The starting design is a helical minibinder of 71 residues, set against a helical, largely hydrophobic surface of N-acetylglucosaminyldiphosphoundecaprenol N-acetyl-beta-D-mannosaminyltransferase from Bacillota. All structures and effects on binding described here are computed estimates, untested by experiment.

Target sequence: MRIDVLGVGFDNLTLEEAVEAGMDLVRAPGAHYVVTPNPEIVEVCRADPAVMDIVNHADLVLADGVGVVKGAAMLGTPLKGKVPGIEFAMGLMGKLAKEGRSIYLLGAKPGVAELAGKRLGEQYPGLKIAGTHDGYFKEDAPVVEAIRESGADVVLVCLGAPKQEKWMAKNGTATGAHLLCGLGGSLDVFAGVVERAPKFWCDHGLEWFYRLLKEPRRIGRMMKLPLFLVHVKQEKGKRR

Starting binder sequence: MSPEEKEAFILKYIAFDAFYINNTDLFGEEDWDVLVETYFLLAEGNPDEALARFEKLFKENEKAFDEFFSQ

Backbone model:
Amino acid sequence: MRIDVLGVGFDNLTLEEAVEAGMDLVRAPGAHYVVTPNPEIVEVCRADPAVMDIVNHADLVLADGVGVVKGAAMLGTPLKGKVPGIEFAMGLMGKLAKEGRSIYLLGAKPGVAELAGKRLGEQYPGLKIAGTHDGYFKEDAPVVEAIRESGADVVLVCLGAPKQEKWMAKNGTATGAHLLCGLGGSLDVFAGVVERAPKFWCDHGLEWFYRLLKEPRRIGRMMKLPLFLVHVKQEKGKRR
Amino acid sequence: MSPEEKEAFILKYIAFDAFYINNTDLFGEEDWDVLVETYFLLAEGNPDEALARFEKLFKENEKAFDEFFSQ
Repeated sequence: MRIDVLGVGFDNLTLEEAVEAGMDLVRAPGAHYVVTPNPEIVEVCRADPAVMDIVNHADLVLADGVGVVKGAAMLGTPLKGKVPGIEFAMGLMGKLAKEGRSIYLLGAKPGVAELAGKRLGEQYPGLKIAGTHDGYFKEDAPVVEAIRESGADVVLVCLGAPKQEKWMAKNGTATGAHLLCGLGGSLDVFAGVVERAPKFWCDHGLEWFYRLLKEPRRIGRMMKLPLFLVHVKQEKGKRR
Repeated sequence: MSPEEKEAFILKYIAFDAFYINNTDLFGEEDWDVLVETYFLLAEGNPDEALARFEKLFKENEKAFDEFFSQ
């Protein structure tokens, strides 16, 4: 049973359980998709019912970050722990490599997905890189066809929220892949273009905050974490 | 409050919010109320009042806050 945090239903899984659930979806017939909401994405869902619906219909909804985990605990319905999207993807790729399966990398600036594919192929012997495509496209159809022709088992969709979730819901079946994973900026990390945040920031669910501090970005997006806590307090006051 | 001072305050508030959520066992309901009120005062364009509301909470926890981010 999913744990509700401000309308988003989270699967209550450890990282290891999430990776195994992901592999089960890869082996099952049909297309499936995974979302990894953090507090920012929860707030996007609250602002847009269409995005909320897409997220809640995902085959796996994984708590990306300590903020969601703590929010759930504050509401009296704790989660087992966080399942960061990058950690999930790495665990999945380890398993995919052992089965000789393939991934397609979709997203990031031109050249980045290709570099990520090269490095992942070296890091995970046995993992096949079926193809790559940058996130700078106008029309879905050619990209969907490229993925379908590649025969990829899994697509890592790194287009940023909520675009990637919308894309997966709309296009997943047509790709022929069994699992699509919405992973935001993960290709930049896999390519080595962006350094993985130090362990402290990752452990405290602050990797997104670390990245924002490293780039000249406007402070307005940073207010989503305080807003999330405001909304958790309001929900707690409603009590069931 | 100058635009630069407001930006520095907002950064500190956001950092404290991150500290809070990682250390919730150190805080009670009234501390959470302060964070919520600070949010609304900032959103309403009242940064001087927001700072005044937040300042006591920050000072009471400044040592732990600094230690948390010094790791």

The binder's first helix runs along the target's Ile219, Met222, Met223, Pro226 and Leu229. Its second helix covers target Val230 and brings acidic side chains to Lys233 and Lys236, while the third reaches target Phe200 and Trp201. Each round alters the current lead, initially this design, and is compared with it.

Round 1 changes tyrosine 20 to tryptophan, isoleucine 21 to valine and valine 36 to isoleucine, giving a much poorer predicted binder. In the lead, the first two residues lie against the target's Met74, Gly67, Lys70 and Leu229, and Val36 meets target Val230. Resizing all three may spoil a close fit, but the variant cannot be placed reliably, so its contacts are unknown.

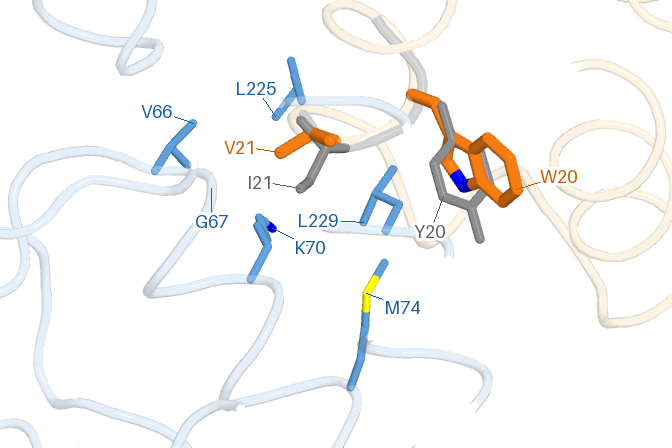
Isoleucine 21 to valine and tyrosine 20 to tryptophan, overlaid on the lead's pose near target Lys70, Met74 and Leu229, with old side chains gray, new ones orange and target residues blue. Each close-up shows one of several predicted models, with close polar atoms joined by dashes; the discussion ignores those that don't recur across predictions.

Round 2 takes leucine 11 to methionine and glutamate 29 to tyrosine. The predicted effect is strongly negative, and no dependable pose emerges. Leu11 rests on target Ile219 and Met222, while Glu29 forms salt bridges with target Lys233 and Lys236. Methionine is more flexible than leucine and tyrosine lacks the charge, so either could contribute.

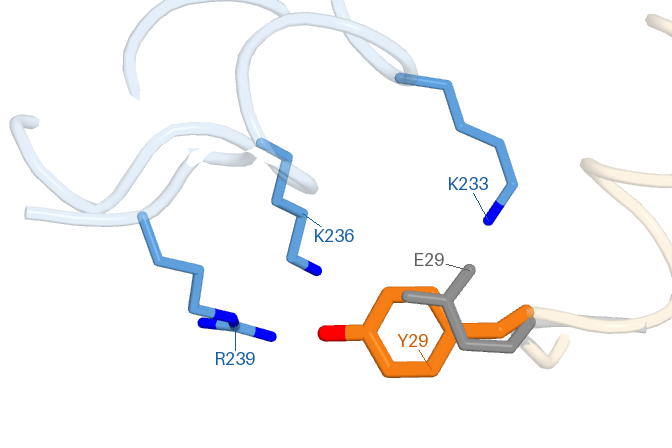
Glutamate 29 to tyrosine, overlaid on the lead's pose beside target Lys233 and Lys236.

In round 3, isoleucine 14 to leucine, isoleucine 21 to threonine and leucine 42 to glutamate are together predicted to be very damaging. Ile14 sits among target Met222, Met223 and Pro226, and Leu42 also touches Met223. The variant's placement is uncertain, but a hydroxyl and a charge probably suit these hydrophobic sites poorly.

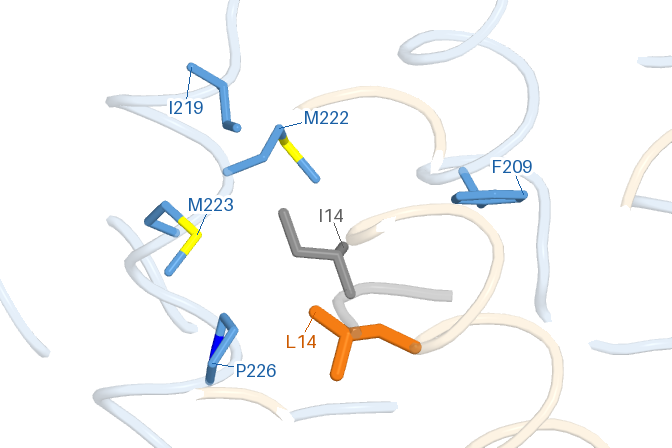
Isoleucine 14 to leucine among target Met222, Met223 and Pro226.

Round 4 combines leucine 11 to asparagine, tyrosine 13 to proline and isoleucine 21 to asparagine. The variant is predicted to bind far more weakly and has no convincing pose. Two hydrophobic contact residues become polar, and proline, replacing a ring that lay on target Pro226, may disrupt the first helix.

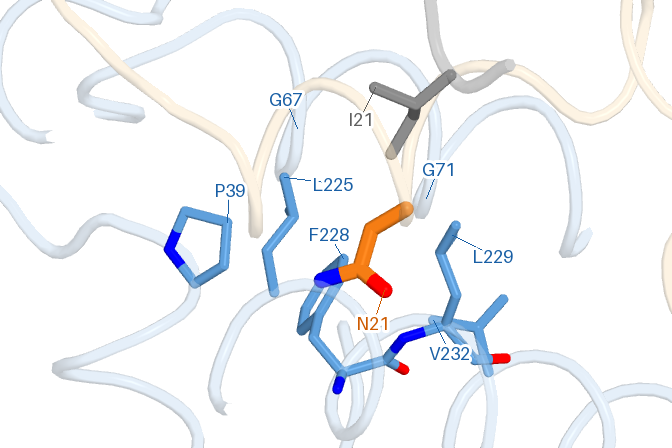
Isoleucine 21 to asparagine, overlaid on the lead's pose near target Gly67, Phe228 and Leu229.

Round 5 changes glutamate 29 to aspartate and tryptophan 32 to phenylalanine, giving a much better predicted binder that becomes the current lead. Trp32 touched target Met74, Val232, Lys233 and Lys236 and donated a hydrogen bond to the backbone of Leu229. Phe32 lies against Met74, Leu229 and Lys233, while the shorter Asp29 only grazes the lysines. Binder Asp17 gains contact with Leu229, and binder Thr24 loses Met74. The smaller ring may let the helices seat better, although neither substitution is tested alone.

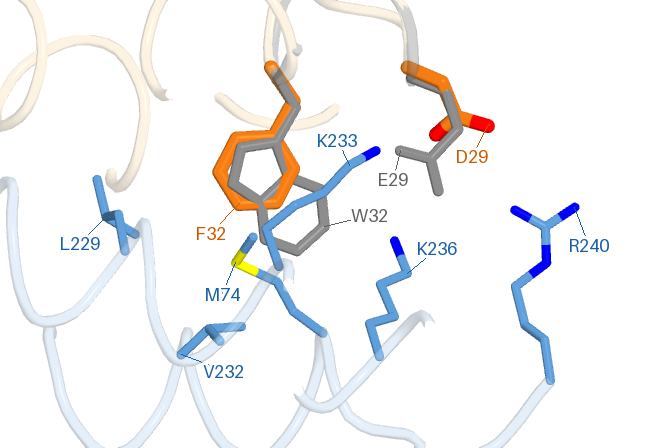
Tryptophan 32 to phenylalanine and glutamate 29 to aspartate, with target Met74, Leu229, Lys233 and Lys236.

In round 6, tyrosine 20 to phenylalanine is predicted to be advantageous and is carried forward. The ring's contact shifts from target Met74 to Leu229, suggesting that it fits this nonpolar patch better without a hydroxyl. Elsewhere in the binder, Thr24 regains Met74, Asp29 forms a salt bridge with target Lys236, and Phe69 loses touch with target Phe209.

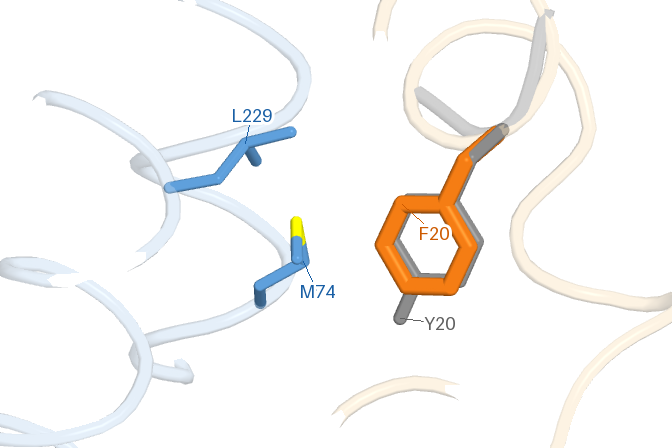
Tyrosine 20 to phenylalanine beside target Met74 and Leu229.

Round 7 pairs aspartate 29 to lysine with glutamine 71 to arginine, and the predicted effect is sharply negative. No reliable complex is obtained. Gln71 merely brushes target His204, whereas Asp29 pairs with target Lys236, so repulsion from the reversed charge is a plausible, though unisolated, cause.

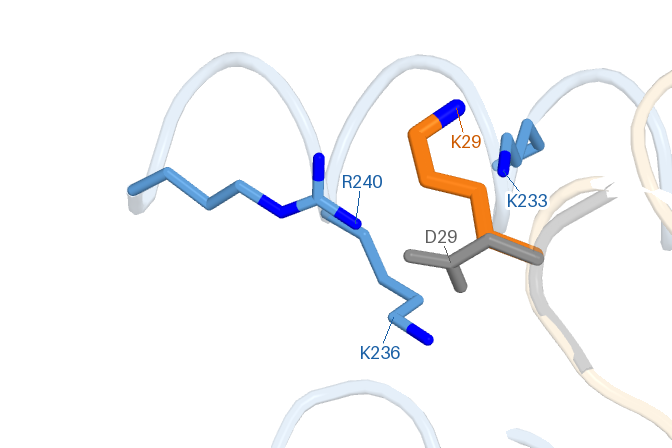
Aspartate 29 to lysine, overlaid on the lead's pose near target Lys233 and Lys236.

Round 8 changes isoleucine 21 to valine, asparagine 22 to histidine and phenylalanine 68 to asparagine. This is a far poorer predicted binder, with an unresolved pose. Asn22 and Phe68 have only marginal target contacts in this lead, but Ile21 fits against target Gly67, Lys70, Phe228 and Leu229, where valine may leave a gap.

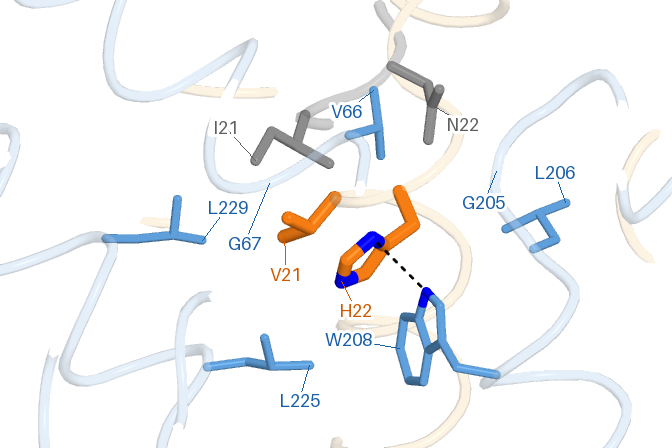
Isoleucine 21 to valine and asparagine 22 to histidine, with target Val66, Gly67, Leu206 and Leu229.

With phenylalanine 32 to tryptophan and phenylalanine 65 to tyrosine, the round 9 variant is predicted to bind much more weakly. The larger ring at 32 exchanges target Leu229 for Val232, binder Ile21 loses target Phe228, and Asp29 loses its salt bridge. This agrees with round 5 in pointing to phenylalanine at 32. Position 65 has no consistent target contact in either form, but an effect within the binder cannot be excluded.

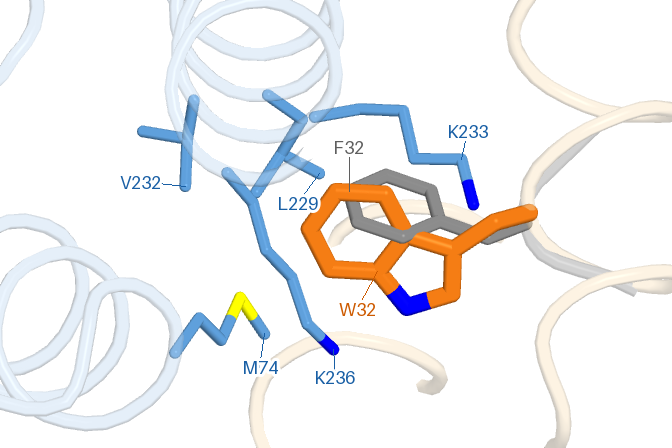
Phenylalanine 32 to tryptophan among target Met74, Leu229, Val232 and Lys233.

In round 10, asparagine 22 to serine and phenylalanine 69 to tryptophan are predicted to be highly damaging, leaving the binder without a credible placement. Asn22 only skims target Val66, while Phe69 rests on target Leu206, where an indole may be too bulky.

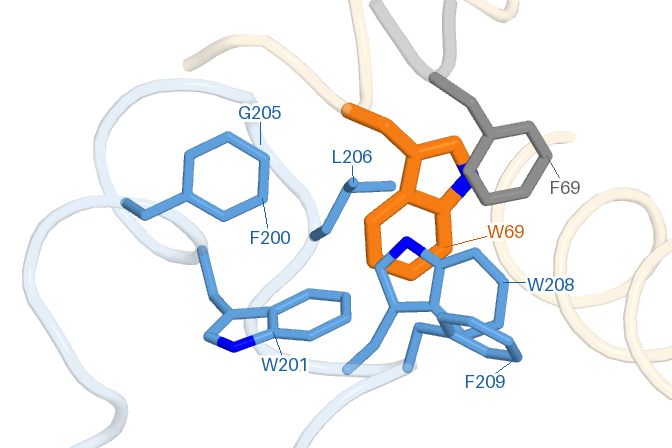
Phenylalanine 69 to tryptophan near target Trp201, Leu206 and Phe209.

Round 11 makes a single substitution, phenylalanine 69 to tyrosine. Its predicted effect is strongly negative, and the pose becomes uncertain. Only a hydroxyl is added to the ring beside target Leu206, suggesting little room there for extra bulk or polarity.

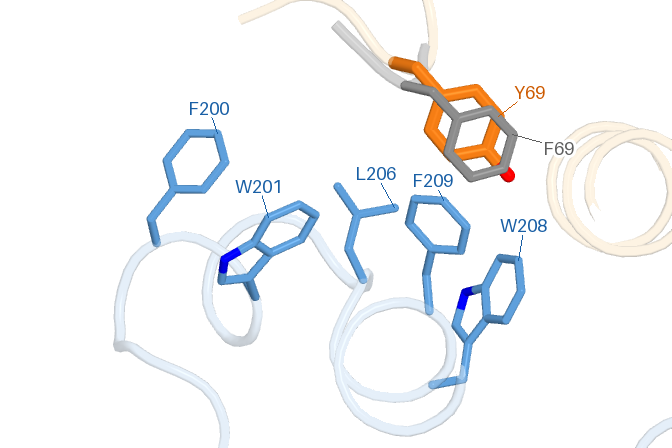
Phenylalanine 69 to tyrosine near target Trp201, Leu206 and Phe209.

Round 12 changes isoleucine 21 to threonine alone, producing a much poorer predicted binder with no settled pose. Threonine keeps the branched shape but is shorter and polar, and probably cannot fill the site between target Gly67, Lys70, Phe228 and Leu229. The valine and asparagine variants fit this reading, although they carried other substitutions.

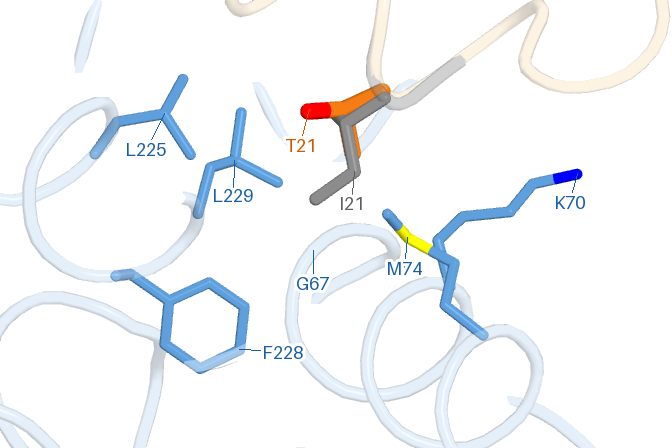
Isoleucine 21 to threonine, overlaid on the lead's pose among target Gly67, Lys70, Phe228 and Leu229.

In round 13, phenylalanine 20 to aspartate is predicted to weaken binding greatly. The complex is not modelled convincingly, but a short carboxylate would presumably give up the ring's cover of target Leu229 and be costly to bury.

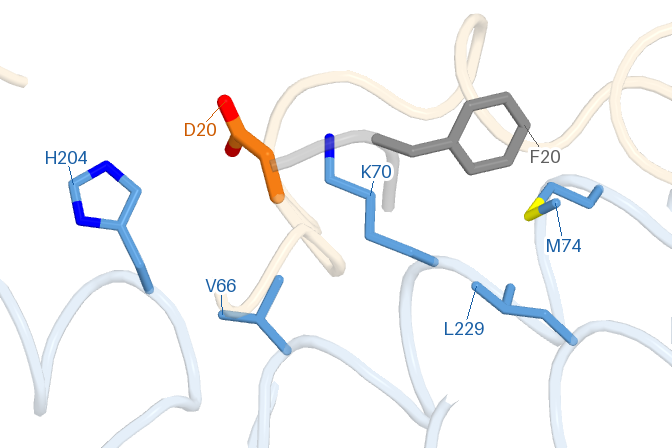
Phenylalanine 20 to aspartate, overlaid on the lead's pose near target Lys70, Met74 and Leu229.

Round 14 combines leucine 11 to glutamate, phenylalanine 32 to valine and tyrosine 39 to arginine. The set is predicted to be severely damaging and yields no trustworthy pose. Tyr39 spans target Met223, Pro226, Leu227 and Val230. Charges at 11 and 39 and a smaller side chain at 32 could each erode the hydrophobic interface.

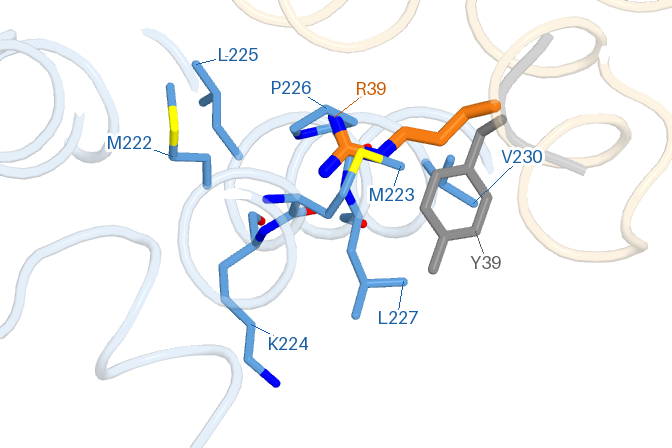
Tyrosine 39 to arginine, overlaid on the lead's pose against target Met223, Pro226, Leu227 and Val230.

Phenylalanine 20 to lysine, in round 15, gives a far poorer predicted binder whose position is ill defined. Since both charges fare badly here and phenylalanine improves on tyrosine, the contact with target Leu229 appears to need a nonpolar side chain.

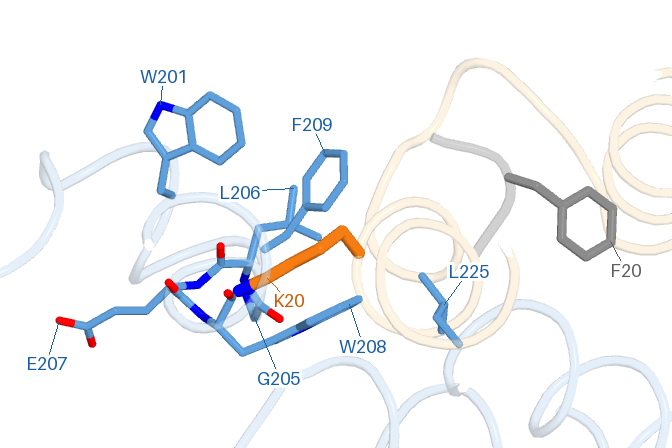
Phenylalanine 20 to lysine, overlaid on the lead's pose, with target Leu206, Trp208 and Leu225.

Round 16 changes aspartate 17 to asparagine, aspartate 29 to glutamate and alanine 43 to lysine. The variant is predicted to bind more tightly and becomes the current lead. Asn17 keeps the aspartate's contacts with target Leu225, Pro226 and Leu229, where a neutral amide should be easier to bury. The longer Glu29 forms salt bridges with both target Lys233 and Lys236, where aspartate paired only with Lys236 and made a backbone hydrogen bond to Lys233. Position 43 has no consistent target contact before or after. The gain cannot be assigned to one substitution.

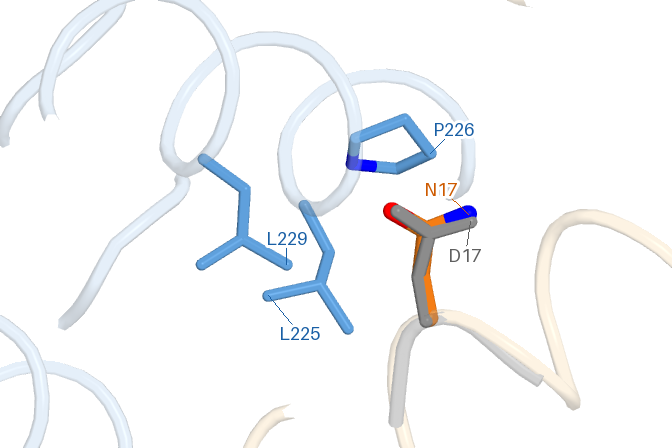
Aspartate 17 to asparagine against target Leu225, Pro226 and Leu229.

In round 17, tyrosine 39 to leucine and phenylalanine 69 to tyrosine have a strongly negative predicted effect, and no firm pose is found. Leucine may cover less of the target surface from Met223 to Val230. However, tyrosine at 69, where the lead's ring now meets target Trp201, was already unfavorable alone, so the cost of leucine is unknown.

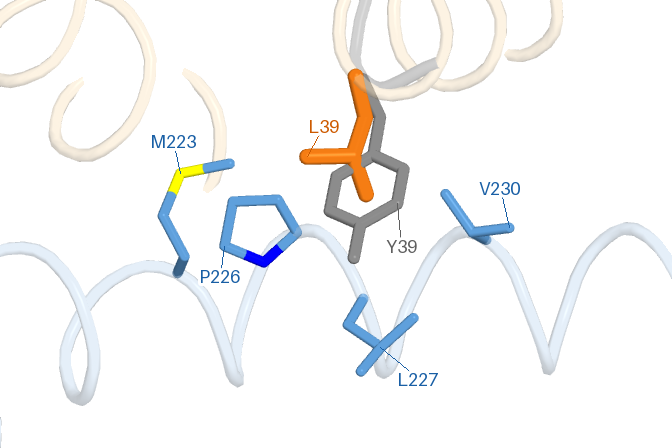
Tyrosine 39 to leucine, overlaid on the lead's pose against target Met223, Pro226, Leu227 and Val230.

The best design is therefore that of round 16, a far better predicted binder than the start, with a confidently modelled interface. It retains aspartate 17 to asparagine, tyrosine 20 to phenylalanine, tryptophan 32 to phenylalanine and alanine 43 to lysine, while position 29 has returned to glutamate.

Final binder sequence: MSPEEKEAFILKYIAFNAFFINNTDLFGEEDFDVLVETYFLLKEGNPDEALARFEKLFKENEKAFDEFFSQ

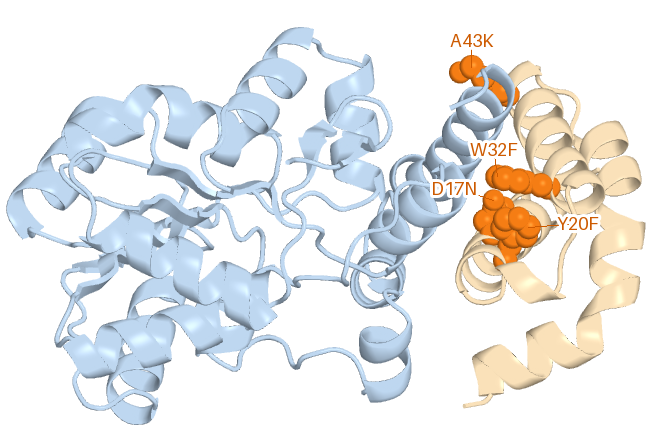
The whole final complex, with the target pale blue, the binder pale orange and the side chains that differ from the start as orange spheres.

The predictions favor a closely fitted hydrophobic face centered on the target's Leu229. Single substitutions support phenylalanine at binder position 20, isoleucine at 21 and phenylalanine at 69, near target Trp201 and Leu206. Combined substitutions suggest phenylalanine rather than tryptophan at 32, neutral asparagine at 17 and an acidic residue at 29, facing target Lys233 and Lys236. Binder Leu11, Ile14 and Tyr39 cover the target surface from Ile219 to Val230 and appear worth keeping, though none was varied alone. The models disfavor charge at 20, a smaller polar residue at 21 and ring hydroxyls at 20 and 69. With less certainty, they also argue against proline in the first helix, charges on the hydrophobic face and a positive side chain opposite the target's lysines.